The target is an SCP2 domain-containing protein from the Bacteroidota/Chlorobiota group. Its binding site is an aspartate-rich β-strand edge with a helix alongside, and the starting 94-residue minibinder laid its third strand against that edge. All structures and binding outcomes here come from computation rather than experiment.

Target sequence: MLSPTYTADLSMSDAPRYWTPEFVEAFVQAINSDNEFQETASGFSNTIELRCFDTPSGEDVAAAYTFDDGKIVDVDLWIDDAPSSDMRDEPFDKSVMMARASAPYDMWVKMDKGEIGAMQALTSPDYNIDGSTIKIMSNMGVFRGLNEVAAKIDKTY

Starting binder: QLEELSKVNKFLVALIIPKLFGKEIAQIVLDAILNVKSTKPKRYDISNGKYRATFEVRLNKKGKPVVRLKYGYAKDEDGNPAPSPKKATITVSN

A model of the two together, with the target as the first chain:
């Protein structure tokens, strides 16, 4: 399984923009091949949705990732013109996903650059997280791991 | 009018779909986006034996195409990952 490293080398001058479909695919491949994340997420079988509002292209993006024993096996990717009332008003469905995190693009960028941490983001009014507080806190290692893997991916903003 | 497809939607069709399912399926998906006329979703099921996807396209309130793509590893009847990719198929499913 050497293809993800080869693909990363080919993109040195054309790295994907953060929160594009190309980035989403790079993220899936990176998560599935990251040894530290796989150790942290061993036995983790849940769906987490991440939503990004007001991208530079004028869109809202929702990406729901389904994990099976730490591997992402399904992605539900929804892209609409910003502001998408259909997406933003979508009720949180705890029967489908464990947690859903939503923030504007600029906030996701600050988190990705390490200018704010996950806990600092949780206190921001621009950052919204839906789901059981107990389940989210019990799995904070997975959430931190997601951010750590994303930060390693070459990308533009 | 035909060029109202967002840059992100163009990346979806030009990158993700061709990587998973090949250029022929990607062209069919692109044609579906360019020809969408209804706010009611039209759904396509795509599979090549290893990967599977459900693609939906509709017009939003502004008259622009909106896409939703669910994709992942194909599973057999027992829920196990499917074998290596085969020739891809695409069917309308609604």
């Amino acid at each position: 399984m050497l293809s993800p490293t080869y693909t990363a080398d080919l993109s040195m001058s054309d790295a994907p923009r953060y929160w594009t479909p190309e980035f989403v695919e790079a993220f899936v491949q990176a998560i599935n091949s990251d040894n530290e994340f796989q150790e942290t997420a061993s036995g983790f079988s849940n769906t987490i949705e991440l939503r990004c509002f007001d991208t530079p292209s004028g869109e809202d993006v929702a990406a729901a990732y389904t994990f099976d024993d730490g591997k992402i096996v399904d992605v539900d990717l929804w892209i609409d013109d910003a502001p998408s009332s259909d997406m933003r008003d979508e009720p949180f469905d705890k029967s489908v996903m464990m947690a859903r995190a939503s923030a504007p693009y600029d906030m996701w960028v600050k988190m990705d650059k390490g200018e704010i941490g996950a806990m600092q983001a949780l206190t921001s009014p621009d950052y919204n997280i839906d789901g059981s507080t107990i389940k989210i806190m019990s799995n904070m290692g997975v959430f931190r791991g997601l951010n750590e893997v994303a930060a390693k991916i070459d990308k533009t903003y | 009018q035909l060029e109202e497809l967002s840059k992100v939607n163009k990346f979806l069709v030009a990158l993700i779909i061709p990587k998973l399912f090949g250029k022929e399926i990607a062209q069919i998906v692109l044609d579906a986006i360019l020809n969408v006329k209804s706010t009611k979703p039209k759904r396509y099921d795509i599979s090549n034996g290893k990967y599977r996807a459900t693609f939906e396209v509709r017009l939003n309130k502004k008259g622009k195409p909106v896409v939703r793509l669910k994709y992942g590893y194909a599973k057999d009847e027992d829920g196990n990952p499917a074998p290596s990719p085969k020739k891809a198929t695409i069917t309308v499913s609604n």

Each round edited the parent sequence, meaning the best binder so far, and only improvements were carried forward.

## Round 1: Y71N

Given Y71N, the binder was predicted to bind far worse. Binder Y71, in strand 3, had paired its backbone with target V75 and rested against that valine, whereas the variant could not be placed reliably. Asparagine is small, polar and a poor strand former, which probably undermined both the packing and the pairing.

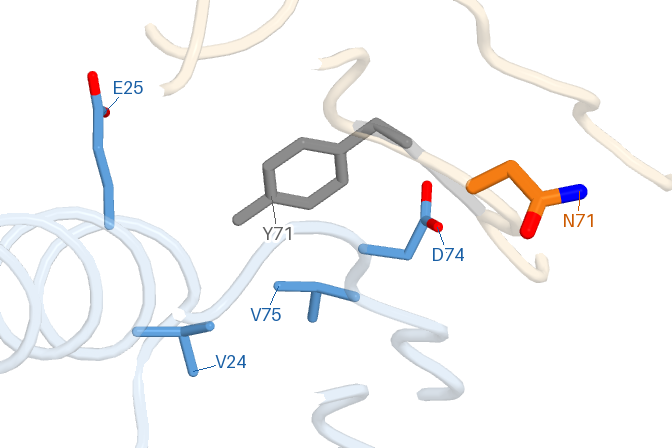
Y71N near target V24, E25, D74 and V75, with the old side chain gray, the new one orange and target residues blue. In every panel, a dashed line is a polar contact in that particular model; some don't hold up in repeat predictions, and the text doesn't count them.

## Round 2: I16V

Under I16V, predicted affinity held about steady. In helix 2, binder I16 had leaned on target P21, while the shorter valine only grazed target P21 and E25. The extra carbon apparently contributed little, and the parent sequence stayed as it was.

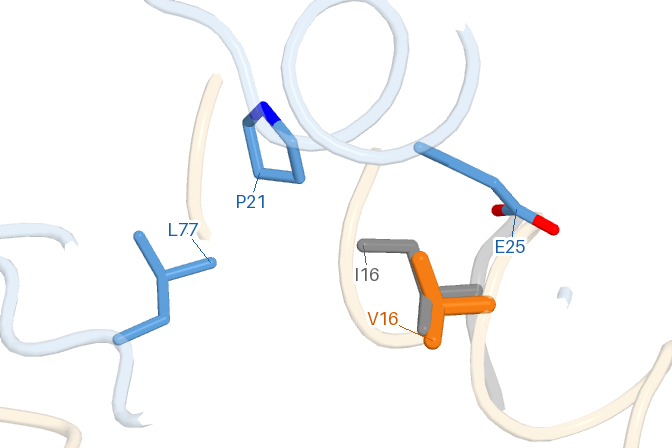
I16V beside target P21, E25 and L77.

## Round 3: R68P+K70H

R68P+K70H was predicted to weaken binding. On strand 3, binder R68 had formed a salt bridge with target D76 and lain against target W78, while binder K70 also touched that aspartate. No dependable binding mode emerged afterward. Proline tends to disrupt strands and histidine is mostly uncharged, so either edit could have been responsible.

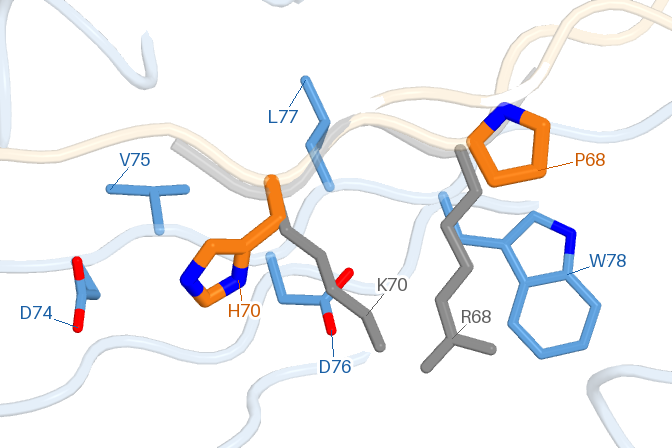
R68P+K70H opposite target residues D74 through W78.

## Round 4: S6F+Y73K

Introducing S6F+Y73K gave much tighter computed binding. Locally, contacts were lost: binder position 6, in helix 1, gave up its hydrogen bond to target E59, and binder position 73, in strand 3, went from backbone pairing with target V73 to merely brushing it.

The binder also shifted, with its N9 replacing its V8 against target P21 and I79 and making a backbone hydrogen bond to target E59. That reseating may explain the gain, though neither edit can be credited alone. Both entered the parent sequence.

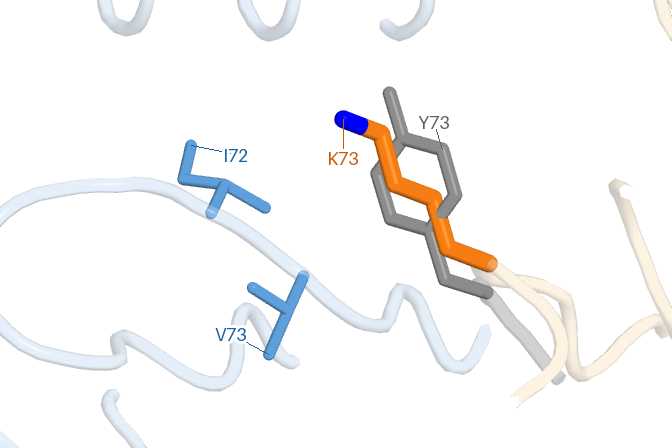
Y73K next to target I72 and V73.

## Round 5: K64D

As for K64D, the modelled binder held the target more loosely. Binder K64, in strand 3, had made a salt bridge with target D81. Aspartate still touched that residue but put negative charges side by side, likely turning attraction into repulsion.

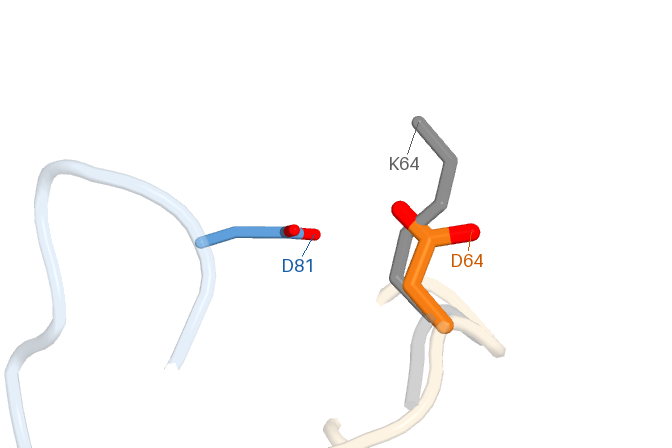
K64D facing target D81.

## Round 6: K7S+K10Y

The K7S+K10Y variant lost a great deal of predicted binding strength. Binder K10, in helix 2, had formed salt bridges with target E59 and D81 and packed against target I79, but tyrosine hardly reached them. In helix 1, binder position 7 traded a faint touch on target S57 for a hydrogen bond to target E59, while binder N9 lost its backbone bond there. Removing positive charge beside an acidic patch is a plausible cause, though the edits were not separated.

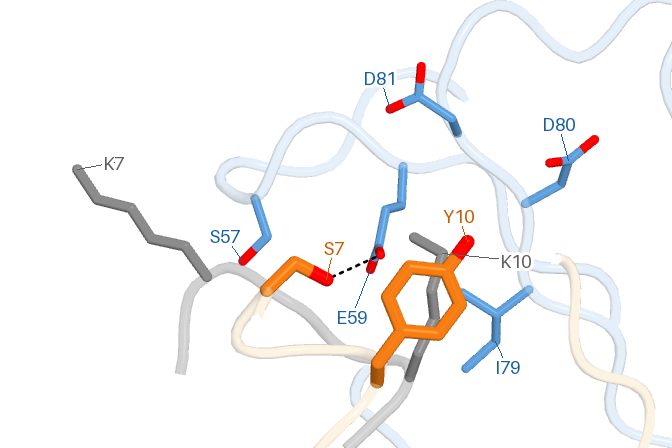
K7S+K10Y with target S57, E59, I79, D80 and D81.

## Round 7: K23R

With K23R, the binder was expected to bind much as before. Binder K23, in helix 3, had skimmed target P4, and arginine skimmed target L2, S3 and P4. Binder F6 also met target Y6. Keeping the same charge at the rim seemingly mattered little.

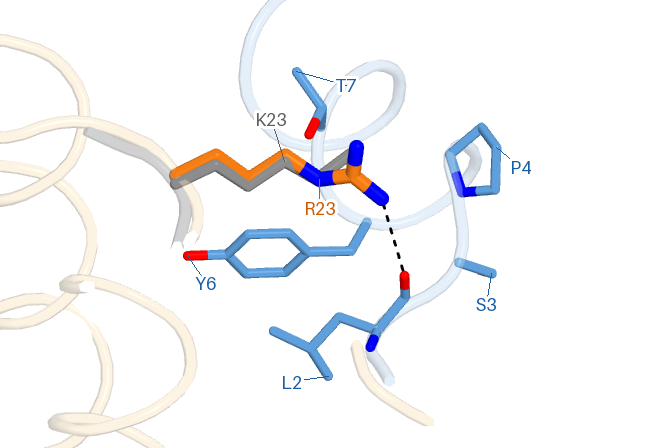
K23R near target L2, S3, P4, Y6 and T7.

## Round 8: L69E

Under L69E, computed affinity fell sharply. This strand 3 position kept its backbone pairing with target L77, but the binder moved, and its N9 lost hold of target P21, E59 and I79. New salt bridges from binder K62 to target D81 and binder K70 to target D76 did not compensate. The leucine may have supported nonpolar packing that a charged glutamate could not.

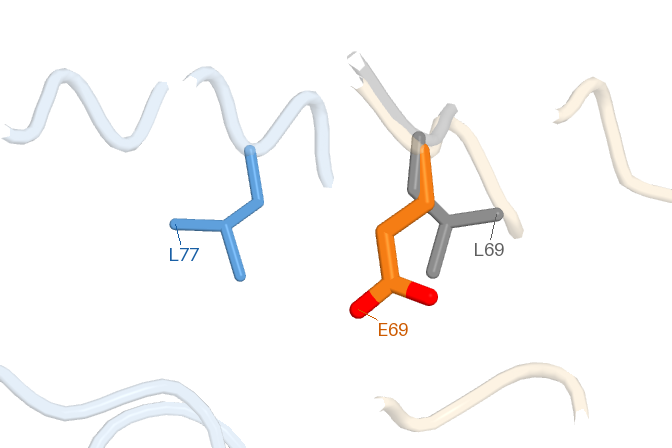
L69E across from target L77.

## Round 9: L15F

L15F was predicted to leave binding essentially unchanged. Binder L15, in helix 2, had only a glancing contact with target E22, and phenylalanine settled against target L10 instead. The new hydrophobic contact brought no clear benefit, so leucine stayed.

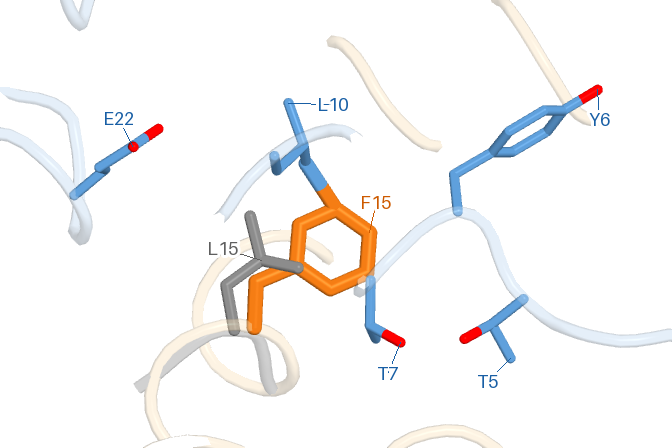
L15F among target T5, Y6, T7, L10 and E22.

## Round 10: L15Y+R68K

Introducing L15Y+R68K left modelled binding roughly level. Binder Y15 sat more fully against target E22 than leucine had. Binder K68 still lay on target W78 but lacked arginine's salt bridge to target D76, and binder K10 lost its bridges to target E59 and D81. Gains and losses may have cancelled, or those particular bridges may have been worth little.

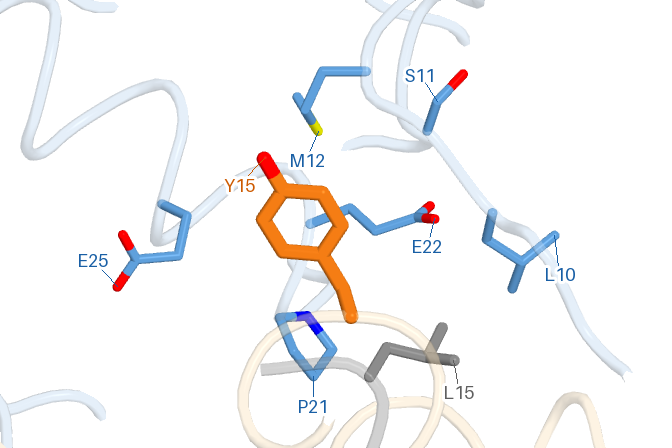
L15Y near target L10, M12, P21, E22 and E25.

## Round 11: L12A

As for L12A, the binder was predicted to hold the target more tightly. In helix 2, binder L12 had contacted target T20, P21 and E22, whereas alanine touched only the proline. The contacts alone do not explain the gain, but a small, helix-friendly residue may fit more comfortably against the start of the target helix. L12A joined the parent sequence.

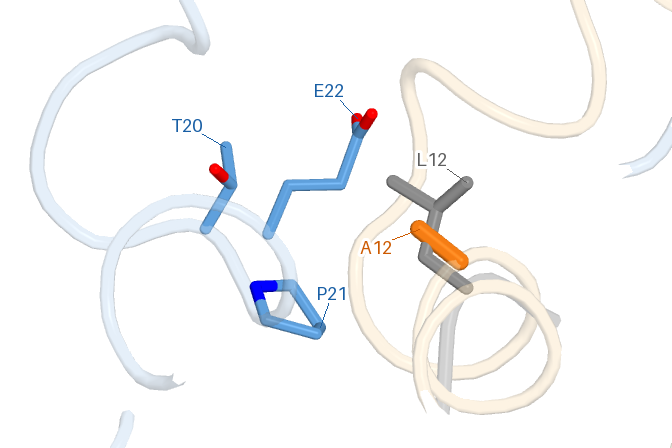
L12A against target T20, P21 and E22.

## Round 12: V8S+A12L

The V8S+A12L variant lost computed binding strength against the parent sequence. Binder loop residue V8 had lightly touched target S57 and E59, and serine hydrogen-bonded to the glutamate. Binder N9 also gained a bond to that glutamate but lost its bond to the target W19 backbone. Binder L12 rested on target P21, as alanine had. Since A12L reversed the previous round's gain, it was the likelier cause.

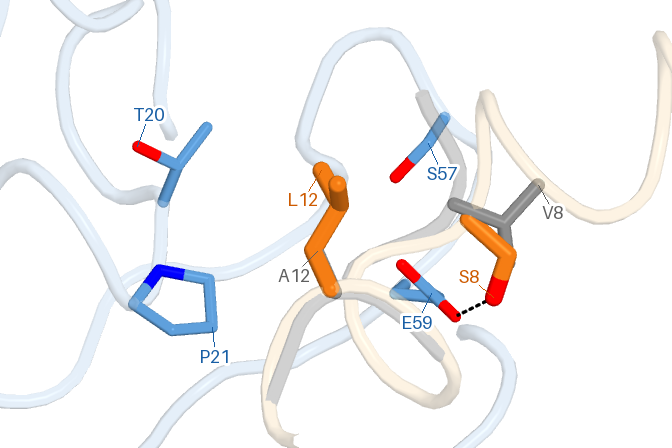
V8S+A12L with target T20, P21, S57 and E59.

## Round 13: I16V

Given I16V, this time on the updated parent sequence, the binder was expected to bind about the same. Valine preserved isoleucine's contact with target P21, and binder L2 picked up target Y6. Either branched hydrophobic residue appeared adequate.

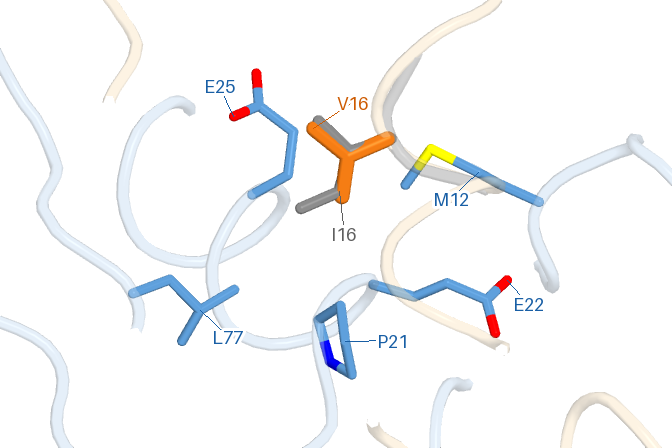
I16V alongside target M12, P21, E22, E25 and L77.

## Round 14: Y71I

Under Y71I, predicted affinity hardly moved. Isoleucine kept the backbone pairing with target V75 but lost tyrosine's packing there and its hydrogen bond to target E25, which binder I16 now contacted. Set beside Y71N, tested on an earlier parent sequence, this suggests the position needs a hydrophobic strand former more than the ring or hydroxyl.

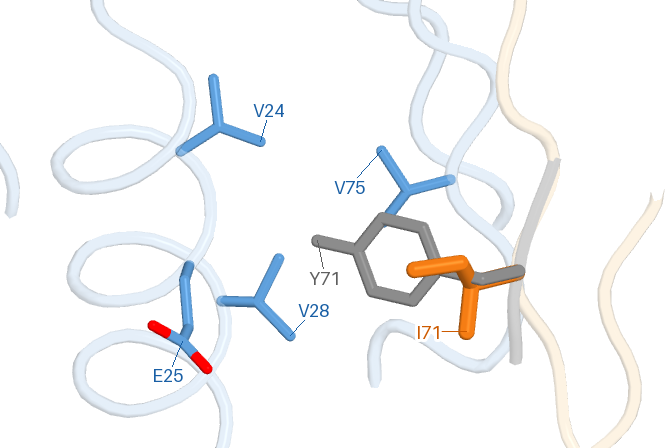
Y71I near target V24, E25, V28 and V75.

## Round 15: V8S+I16V

V8S+I16V was predicted to make little difference to binding. Binder S8 again replaced a light touch with a hydrogen bond to target E59, and binder V16 stayed on target P21. Binder N9 exchanged its bond to the target W19 backbone for bonds to target S57 and E59. Serine's being tolerated here further implicated the leucine in round 12.

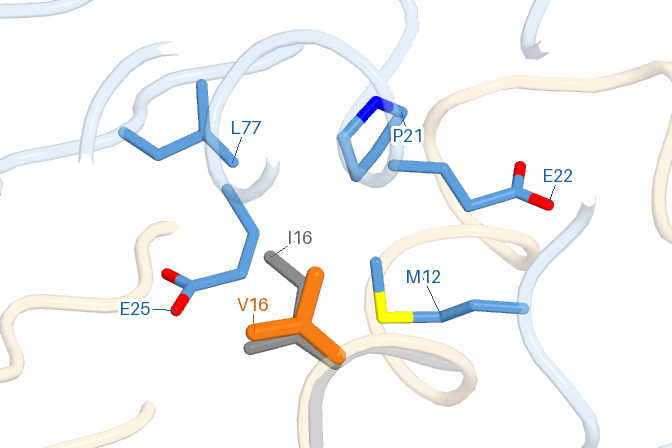
I16V with target M12, P21, E22, E25 and L77.

## Round 16: R52T

Introducing R52T gave about the same computed binding. Binder R52, in strand 2, had formed a salt bridge with target D74, while threonine made no lasting target contact. Elsewhere, binder L2 met target D9. The bridge seemed dispensable, as solvent-exposed ion pairs often are, but the edit was not kept.

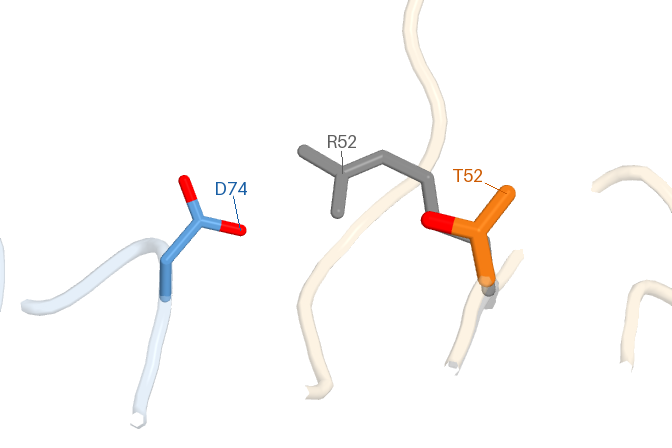
R52T near target D74.

## What the target wants

The best design overall carried S6F+L12A+Y73K, with a confidently modelled interface and far better predicted binding than the start.

Its sequence: QLEELFKVNKFAVALIIPKLFGKEIAQIVLDAILNVKSTKPKRYDISNGKYRATFEVRLNKKGKPVVRLKYGKAKDEDGNPAPSPKKATITVSN

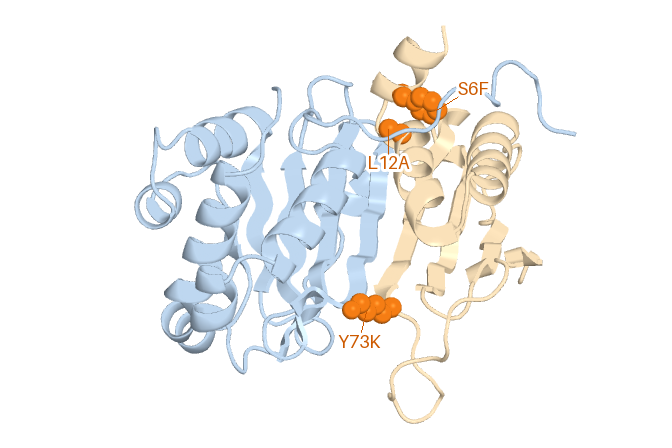
The whole final complex, with the target pale blue, the binder pale orange and side chains that differ from the start as orange spheres.

The predictions favor a binder strand whose V67, L69 and Y71 pair backbones with target I79, L77 and V75. Hydrophobic strand formers suit it, with leucine at 69 and tyrosine or isoleucine at 71. They also favor helix 2 seated on target P21, using binder N9, a small alanine at 12 and isoleucine or valine at 16. S6F and Y73K are best kept together, since they were only assessed as a pair.

Around this core, the predictions favor lysine over aspartate at binder position 64, facing target D81, and retaining the binder's K7 and K10 pair. Not every salt bridge mattered, and binder positions 15, 23 and 52 tolerated the changes tried. The binder edits to avoid, by these predictions, are an acid at 64 or 69, asparagine at 71, a return to leucine at 12, and the combinations R68P+K70H and K7S+K10Y.